Client: The target is a LamG domain-containing protein from Chloroflexota.

Target sequence: MFIGQALTRADIQAIFKSGSEGMCKSAVTLFELPFEGSFLSNGGDVGISQGVTFDTGYLGLGALFNDVDTLFYATEDNIYLGQGALEFWLKPLWNGNDEQSYVFFEIGQEWFNRMRVMKDGANNFRFMIWSPTEEYDAAFNVADWEANEWHHVRVTWTSNEMSLYLDGDLKDVQQGIDLPGYLAPTINIGFTAIEEHKANAVIDEFKIFSNP

Starting binder: GKEELKREVFRAIINFVVGIAYEDAESAEENAEKILKALRKLKKSGVERAQLEQWYEFLKQILRKYRKLFERLNPRIIELLEQAIEVAKEMLNQ

Computed backbone of the complex, before any changes:
């Protein structure tokens, strides 16, 4: 049946929470940004940008984020809370040892209940999850990264585990995690809702999947 | 100026999406009105076509997706969005 009418938020969350137990085990791409001259996702989601332009990407064109450039999408239908994976190609405009902080992805509207992918001031690349009460991360030091080199980023999560892959290699895993209590309503690329972070990078082939 | 108005639209759109997600009728109405007012001001000064097309398509998509919700929460929101869409359409035809 086509769902030709808008569902309530609760209806949509119930559909997501039904899970994939007893269903096909193949990953499903939920959200995909090719950045080929447009911020439209392959699923038709309209991205709202401020200052983001297109530059040479990993494939074709990619989205160039400078100091104040931001891009967001509605979260609904584009990510599952209970499990998933997120990946993109990243060309930093910075050296990994610069002791500066950059953000590439965040879902969050308050201090807790967030998901974030960032590089921090200690020069760690981090996948971070905040539950209602706790912070968790999977991290790897990238001080040896050089500006203008492409890196592949992949992060995965389940109700019990989170992982960080860089350039195809598993770099860190944390077990025994707790997830956010909910997903905030915007997917923020290149900025955070309550802090002043930036990307200073080209991002390309941004994807979110139903499975780790 | 023009850049400040564009930032106002950006912030209002974010806050509008948040208001919808939490079914906060007052916040959704307030931010729909901010979008409309900022667009009316930008109609006088202009805005890059690519940016305007993005806003226009977003407003149409969100109204289509959430019309039933807005009817339940506060039909005024529909009225404000229809006006904002019309202003954006007029700007695109200039």
């Amino acid at each position: 049946m086509f769902i030709g009418q808008a569902l309530t938020r609760a209806d949509i969350q119930a559909i997501f929470k039904s899970g994939s137990e007893g269903m096909c085990k193949s990953a499903v791409t939920l959200f995909e940004l090719p950045f080929e001259g447009s911020f439209l996702s392959n699923g038709g989601d309209v991205g709202i940008s401020q200052g983001v332009t297109f530059d040479t990407g990993y494939l074709g064109l990619g989205a160039l984020f400078n100091d104040v450039d931001t891009l967001f999408y509605a979260t609904e239908d584009n990510i599952y809370l209970g499990q998933g994976a997120l990946e993109f190609w990243l060309k930093p405009l910075w050296n990994g040892n610069d002791e500066q902080s950059y953000v590439f992805f965040e879902i969050g509207q308050e201090w807790f209940n967030r998901m974030r992918v960032m590089k921090d001031g200690a020069n760690n690349f981090r996948f971070m999850i905040w539950s209602p009460t706790e912070e968790y991360d999977a991290a790897f030091n990238v001080a040896d990264w050089e500006a203008n080199e492409w890196h592949h980023v992949r992060v995965t999560w389940t109700s019990n585990e989170m992982s960080l892959y860089l350039d195809g290699d598993l770099k860190d895993v944390q077990q025994g995690i707790d997830l956010p209590g909910y997903l905030a309503p915007t997917i923020n690329i290149g900025f955070t809702a309550i802090e002043e972070h930036k990307a200073n990078a080209v991002i390309d082939e941004f994807k979110i999947f139903s499975n780790p | 100026g023009k850049e400040e108005l564009k930032r106002e639209v950006f912030r209002a759109i974010i806050n509008f999406v948040v208001g919808i997600a939490y079914e906060d009728a007052e916040s959704a109405e307030e931010n729909a009105e901010k979008i409309l007012k900022a667009l009316r001001k930008l109609k006088k000064s202009g805005v890059e076509r690519a940016q305007l097309e993005q806003w226009y398509e977003f407003l149409k998509q969100i109204l289509r997706k959430y019309r039933k919700l807005f009817e339940r929460l506060n039909p005024r929101i529909i009225e404000l969005l229809e006006q904002a869409i019309e202003v954006a359409k007029e700007m695109l035809n200039q």

Consultant: Every structure and binding effect discussed here is a prediction, and none has been measured.

Client: The first trial is F10M+Q54E+E57D. What does it replace, and how does it fare?

Consultant: On binder helix 1, F10 lies against target I48, S49, Q50, T70 and F72. On helix 3, Q54 hydrogen-bonds to target G47 and S49, while E57 grazes V46. The variant is predicted to bind far worse and has no reliable docked position. Losing the ring and the amide's hydrogen-bond donor could both matter. The starting design remains the template, the best so far.

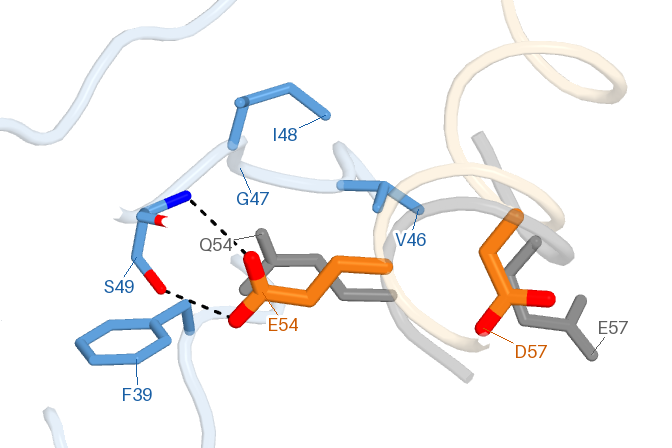
Q54E and E57D near target V46, G47, I48 and S49, with old side chains gray, new ones orange and target residues blue. Throughout, dashed lines are the polar contacts of just the one model drawn; the discussion ignores those that don't recur across predictions.

Client: What about F58I+Y66N+R72Y?

Consultant: Binder F58 covers target V46 and I48, Y66 hydrogen-bonds to target E76, and R72 has no lasting contact. Predicted affinity falls sharply, and the binder's placement becomes uncertain. Isoleucine may be too short to cover that hydrophobic patch, though its effect is not isolated.

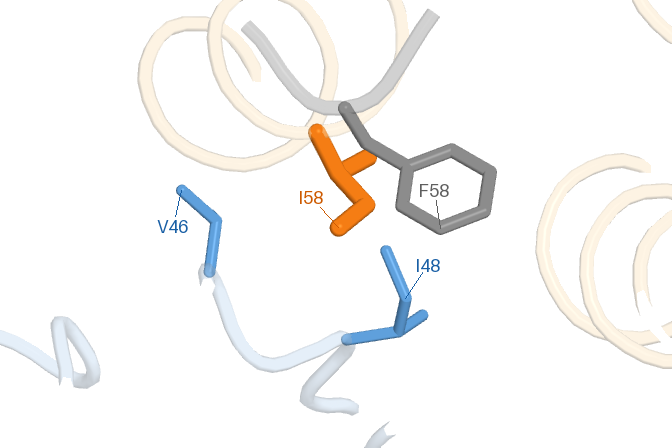
F58I beside target V46 and I48.

Client: And V17L+A21E+F58I?

Consultant: Binder V17 rests on target P185 and T186, A21 on P185, and F58 on V46 and I48. This design is far inferior by the score. With no dependable pose, contacts cannot explain it, although sharing F58I with the previous trial makes that substitution a suspect.

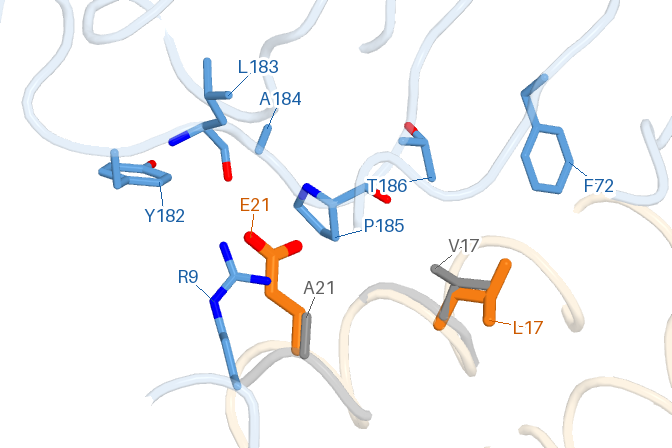
A21E and V17L, laid onto the earlier design's pose, near target F72, P185 and T186.

Client: What does I14Y do?

Consultant: I14, on binder helix 1, touches target F72 and F191. With tyrosine, the design is predicted to bind better and becomes the template. The ring keeps both contacts, and the residue adds hydrogen bonds to target Q109, T186 and N188. A large ring with a polar tip probably suits this partly aromatic, partly polar site.

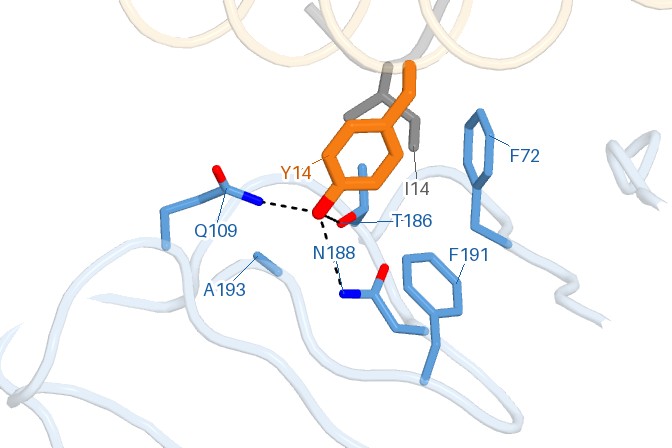
I14Y among target F72, Q109, T186, N188 and F191.

Client: How does Q54T+Q61L compare?

Consultant: Both binder glutamines hydrogen-bond to the target backbone, Q54 at G47 and S49, Q61 at G44 and V46. Predicted affinity falls a long way. T54 only brushes the target, and L61 makes no stable contact. Threonine is probably too short to replace the amide, and leucine's side chain cannot hydrogen-bond.

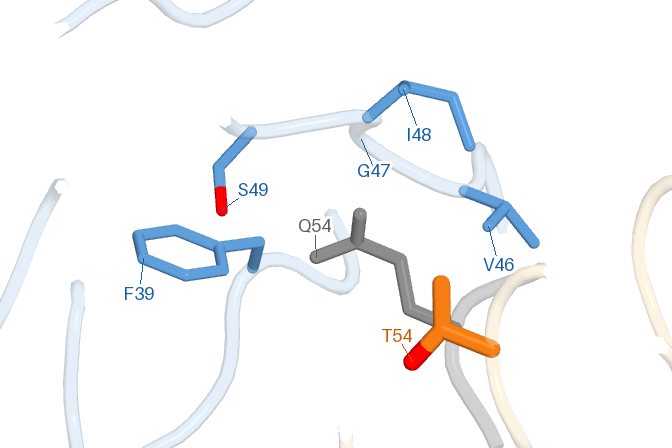
Q54T near target V46, G47, I48 and S49.

Client: What happens with F10L?

Consultant: Binder F10 spans target I48, S49, Q50, T70 and F72. The leucine version is inferior by the score. It loses S49 and T70, and binder Y14 loses its hydrogen bond to target N188. Hydrophobicity alone seems insufficient here, as a broad, flat ring covers more of these strands.

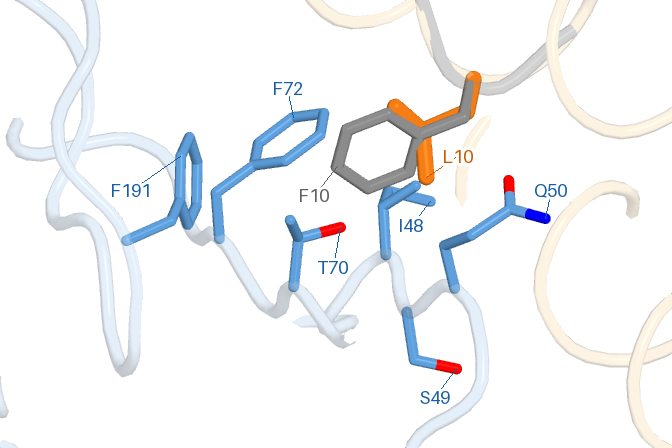
F10L against target I48, S49, Q50, T70 and F72.

Client: Next is E57D+K65H.

Consultant: Binder E57 skims target V46, and K65 forms salt bridges with target E76 and D77. The pair is predicted to bind worse. D57 still skims V46, but H65 engages neither acid. The likely cause is that histidine, shorter and mostly uncharged, cannot replace lysine at this acidic loop.

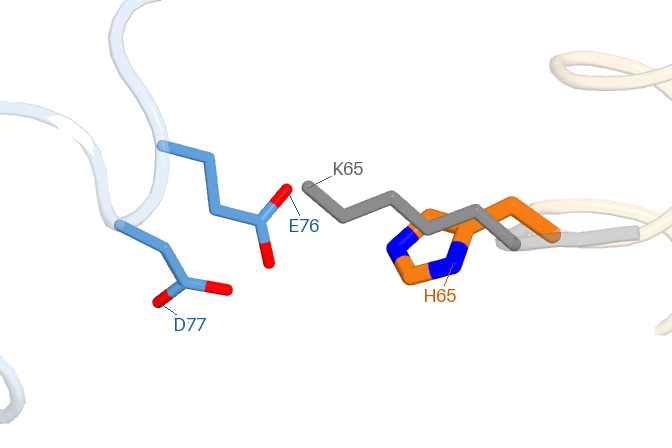
K65H beside target E76 and D77.

Client: What about R7K+K44H?

Consultant: Binder R7 lightly touches target Q50, while K44, in a binder loop, has no regular partner on the target. Predicted affinity is about the same, so the template stays. K7 keeps the marginal contact and H44 adds none, so the interface apparently changes little.

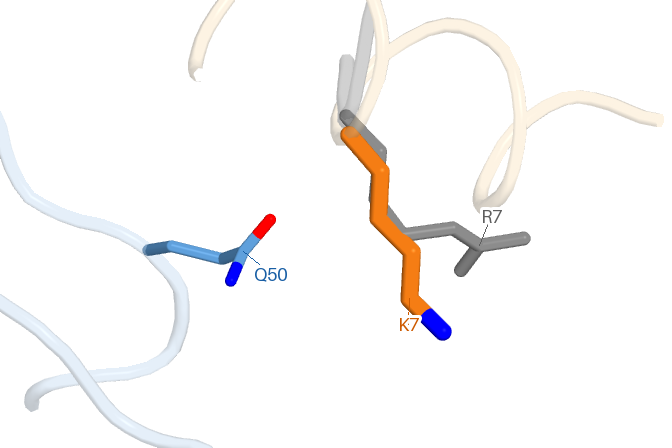
R7K near target Q50.

Client: And K6M+I62R?

Consultant: Neither K6 on binder helix 1 nor I62 on helix 3 steadily contacts the target. Predicted affinity rises, and both substitutions enter the template. R62 forms a salt bridge with target E76, while M6 stays unengaged. A long, positive side chain reaching the acidic loop is the likely explanation, though no trial separates the two.

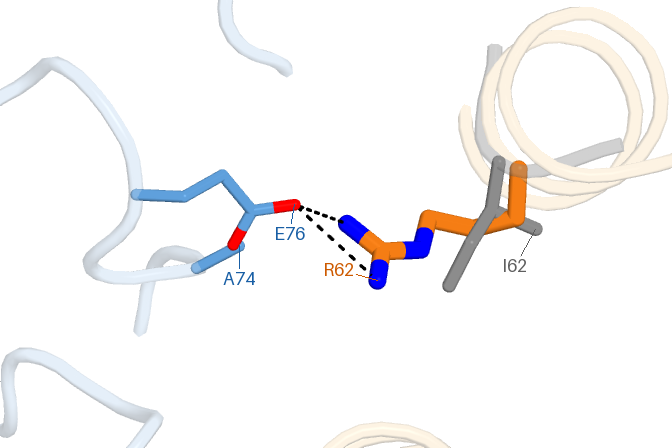
I62R near target A74 and E76.

Client: How does Y14H+A21E+Q51D fare?

Consultant: Binder Y14 lies on target F72 and F191 and hydrogen-bonds to Q109, T186 and N188. Binder A21 meets target P185, and Q51 now only grazes S49. The variant is predicted to bind much worse. H14 retains just F72 and T186, E21 still meets P185, and D51 remains marginal. The smaller ring and a charge beside proline may both contribute.

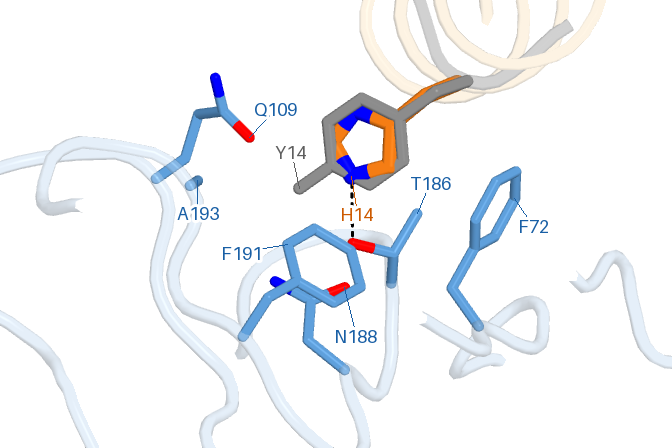
Y14H among target F72, Q109, T186, N188 and F191.

Client: What about Y14L+Y66H?

Consultant: Binder Y14 has those same partners, and Y66 hydrogen-bonds to target E76. The result is roughly level by the score, and the template is kept. H66 preserves the E76 bond, while L14 touches F72 and F191 without hydrogen bonds. Tyrosine's polar contacts therefore look dispensable in this combination. Covering both target rings, which H14 does not, may matter more.

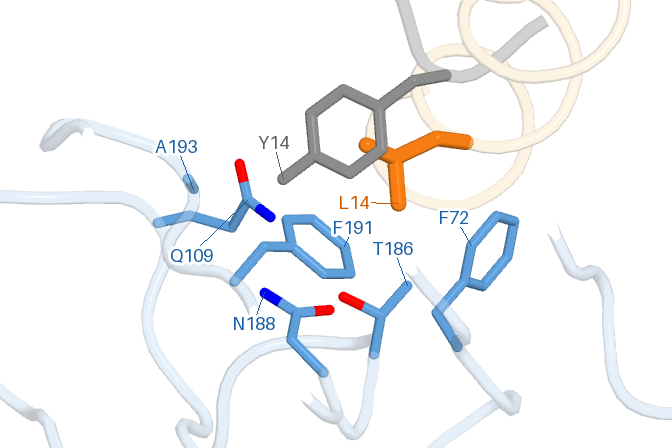
Y14L among target F72, Q109, T186, N188 and F191.

Client: Next comes R11Y+K44H+K68E.

Consultant: None of these binder residues holds a steady target contact. The variant is superior by the score, and all three substitutions join the template. Y11 merely brushes target Q50, and H44 and E68 remain unengaged. Elsewhere, binder R7 settles against Q50 and I13 against target F72. These shifts may help, but the contacts do not clearly explain the gain.

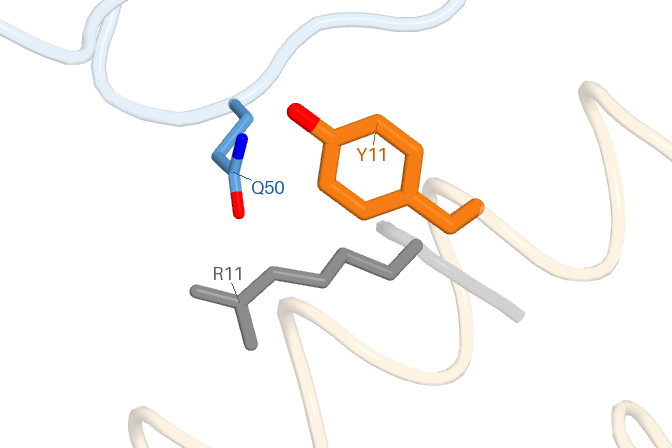
R11Y near target Q50.

Client: What does R7K+I13H+Y66N do?

Consultant: Binder R7 rests on target Q50, I13 on I48 and F72, and Y66 bonds to E76. Predicted affinity hardly moves, so the template stands. K7 and H13 keep their partners, while N66 loses contact and binder K65 loses its E76 bridge. New packing by binder V17 and E57 may compensate. Y66N is thus tolerable in at least one setting.

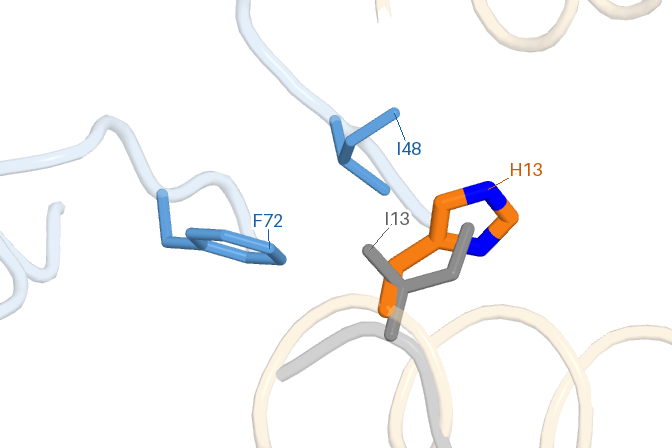
I13H against target I48 and F72.

Client: And A21G alone?

Consultant: Binder A21 sits against target P185. The glycine version is predicted to bind about equally well and is not adopted. G21 scarcely reaches P185, and binder V18 loses it, while V17 gains target F72. The alanine methyl seems to contribute little overall.

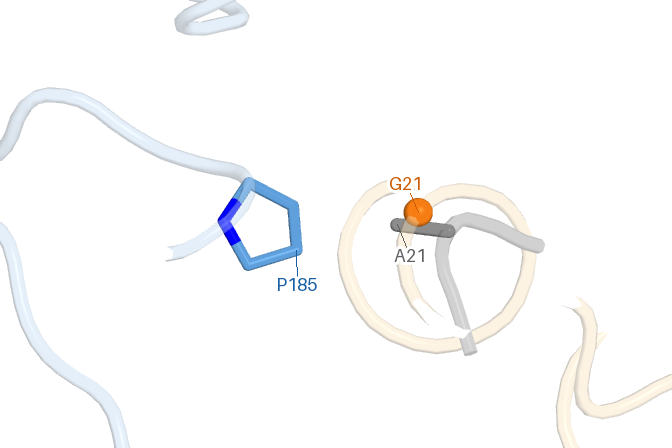
A21G beside target P185.

Client: What about V17L alone?

Consultant: In this template, binder V17 contacts target T186. With leucine, predicted affinity falls. L17 additionally reaches target F72 and A74, but binder F10 loses target F191, and binder Y14 and Y22 stop packing against target Q109. The extra bulk may shift helix 1 at its neighbours' expense.

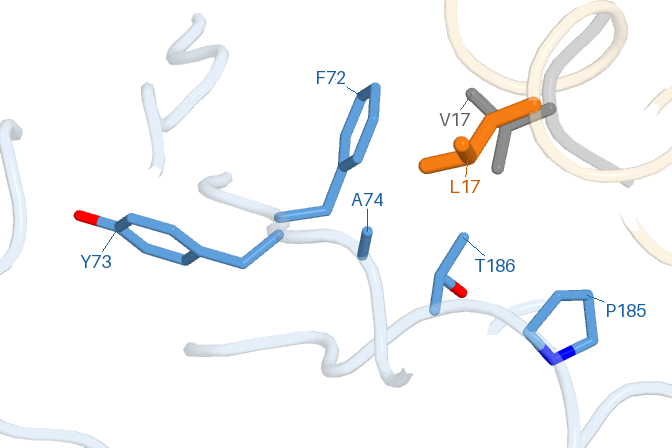
V17L near target F72, A74 and T186.

Client: How does R7K+I13H+A21G compare?

Consultant: Binder R7 touches target Q50, I13 touches I48 and F72, and A21 touches P185. The variant is comparable by the score, leaving the template in place. H13 keeps both partners, while K7 and G21 make only glancing contact. Binder R62 loses its bridge to target E76, perhaps offset by binder V17 and F58 gaining target F72.

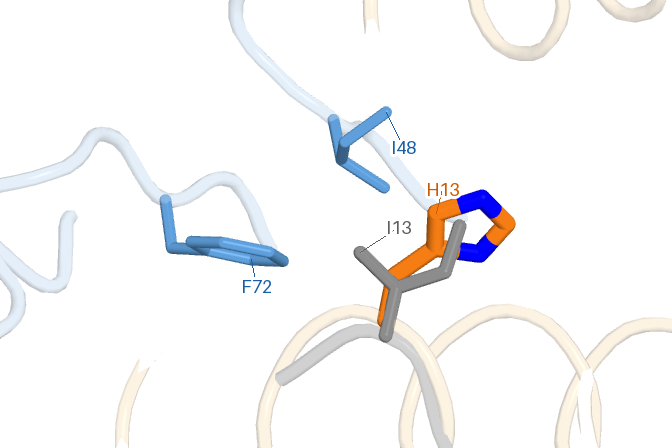
I13H beside target I48 and F72.

Client: What happens with Y22I+Q61A+Y66R?

Consultant: Binder Y22 lies against target Q109, Y182 and P185, Q61 bonds to the target's G44 backbone, and Y66 bonds to its E76. This design is predicted to bind worse. I22 and A61 both disengage, and R66's salt bridge with E76 apparently cannot make up for the missing ring and amide.

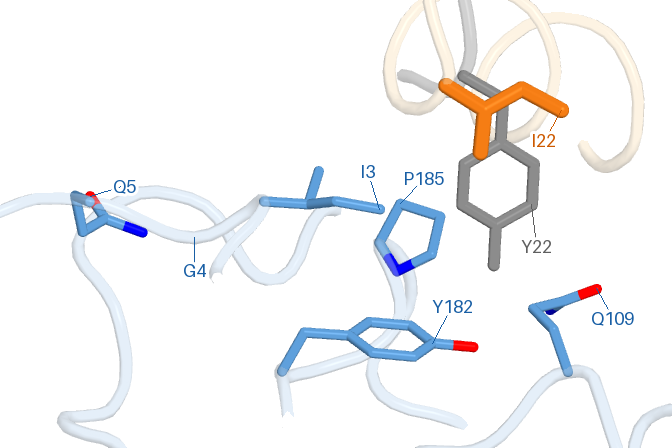
Y22I near target Q109, Y182 and P185.

Client: And Y22T+R72Y?

Consultant: Binder Y22 covers those same target loop residues, while R72 has no stable contact. The variant is inferior by the score. Neither T22 nor Y72 engages the target. Together with the previous trial, this suggests that position 22 needs a large side chain to reach the loops, although it is never changed alone.

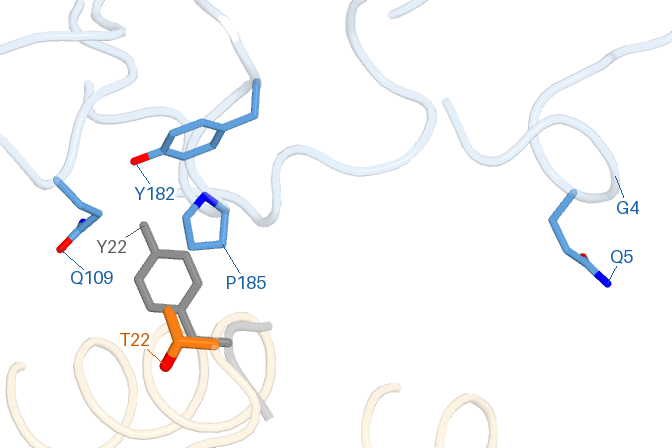
Y22T near target Q109, Y182 and P185.

Client: Which design is best overall?

Consultant: The template carrying K6M+R11Y+I14Y+K44H+I62R+K68E. It is predicted to bind far better than the starting design, with a confidently modelled interface.

Final sequence: GKEELMREVFYAIYNFVVGIAYEDAESAEENAEKILKALRKLKHSGVERAQLEQWYEFLKQRLRKYRELFERLNPRIIELLEQAIEVAKEMLNQ

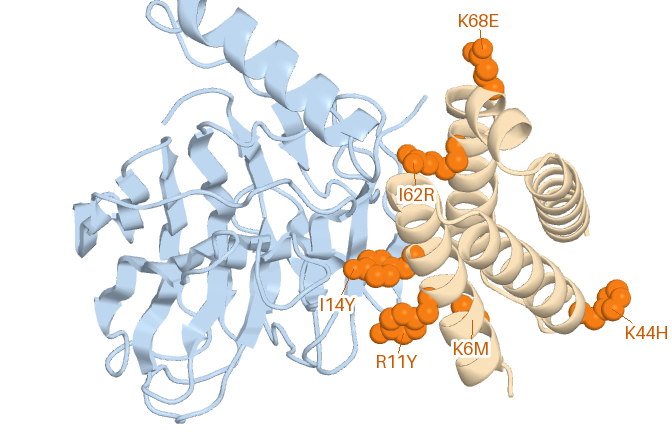
The whole final complex, with the target pale blue, the binder pale orange and side chains that differ from the start as orange spheres.

Client: What does this target want from a binder?

Consultant: On binder helix 1, the predictions favor broad coverage of the surface around target I48, F72 and F191. That means phenylalanine at 10 and tyrosine at 14, although leucine at 14 holds level alongside Y66H. They also favor a compact valine at 17 and tyrosine at 22, reaching target Q109, Y182 and P185. Binder positions 7, 13 and 21 tolerate lysine, histidine and glycine respectively.

On helix 3, they favor glutamines at 54 and 61 for bonding to the target backbone, phenylalanine at 58 over target V46 and I48, and long, positive side chains at 62 and 65 facing the target's acidic E76 and D77 loop. These helix 3 preferences are inferred from combined substitutions.

The clearest things to avoid, by the predictions, are shrinking binder F10 and enlarging V17. Designs that remove the rings at 22 or 58, the amides at 54 or 61, or the charge at 65 are also predicted to bind worse, as are those with histidine at 14 or glutamate at 21.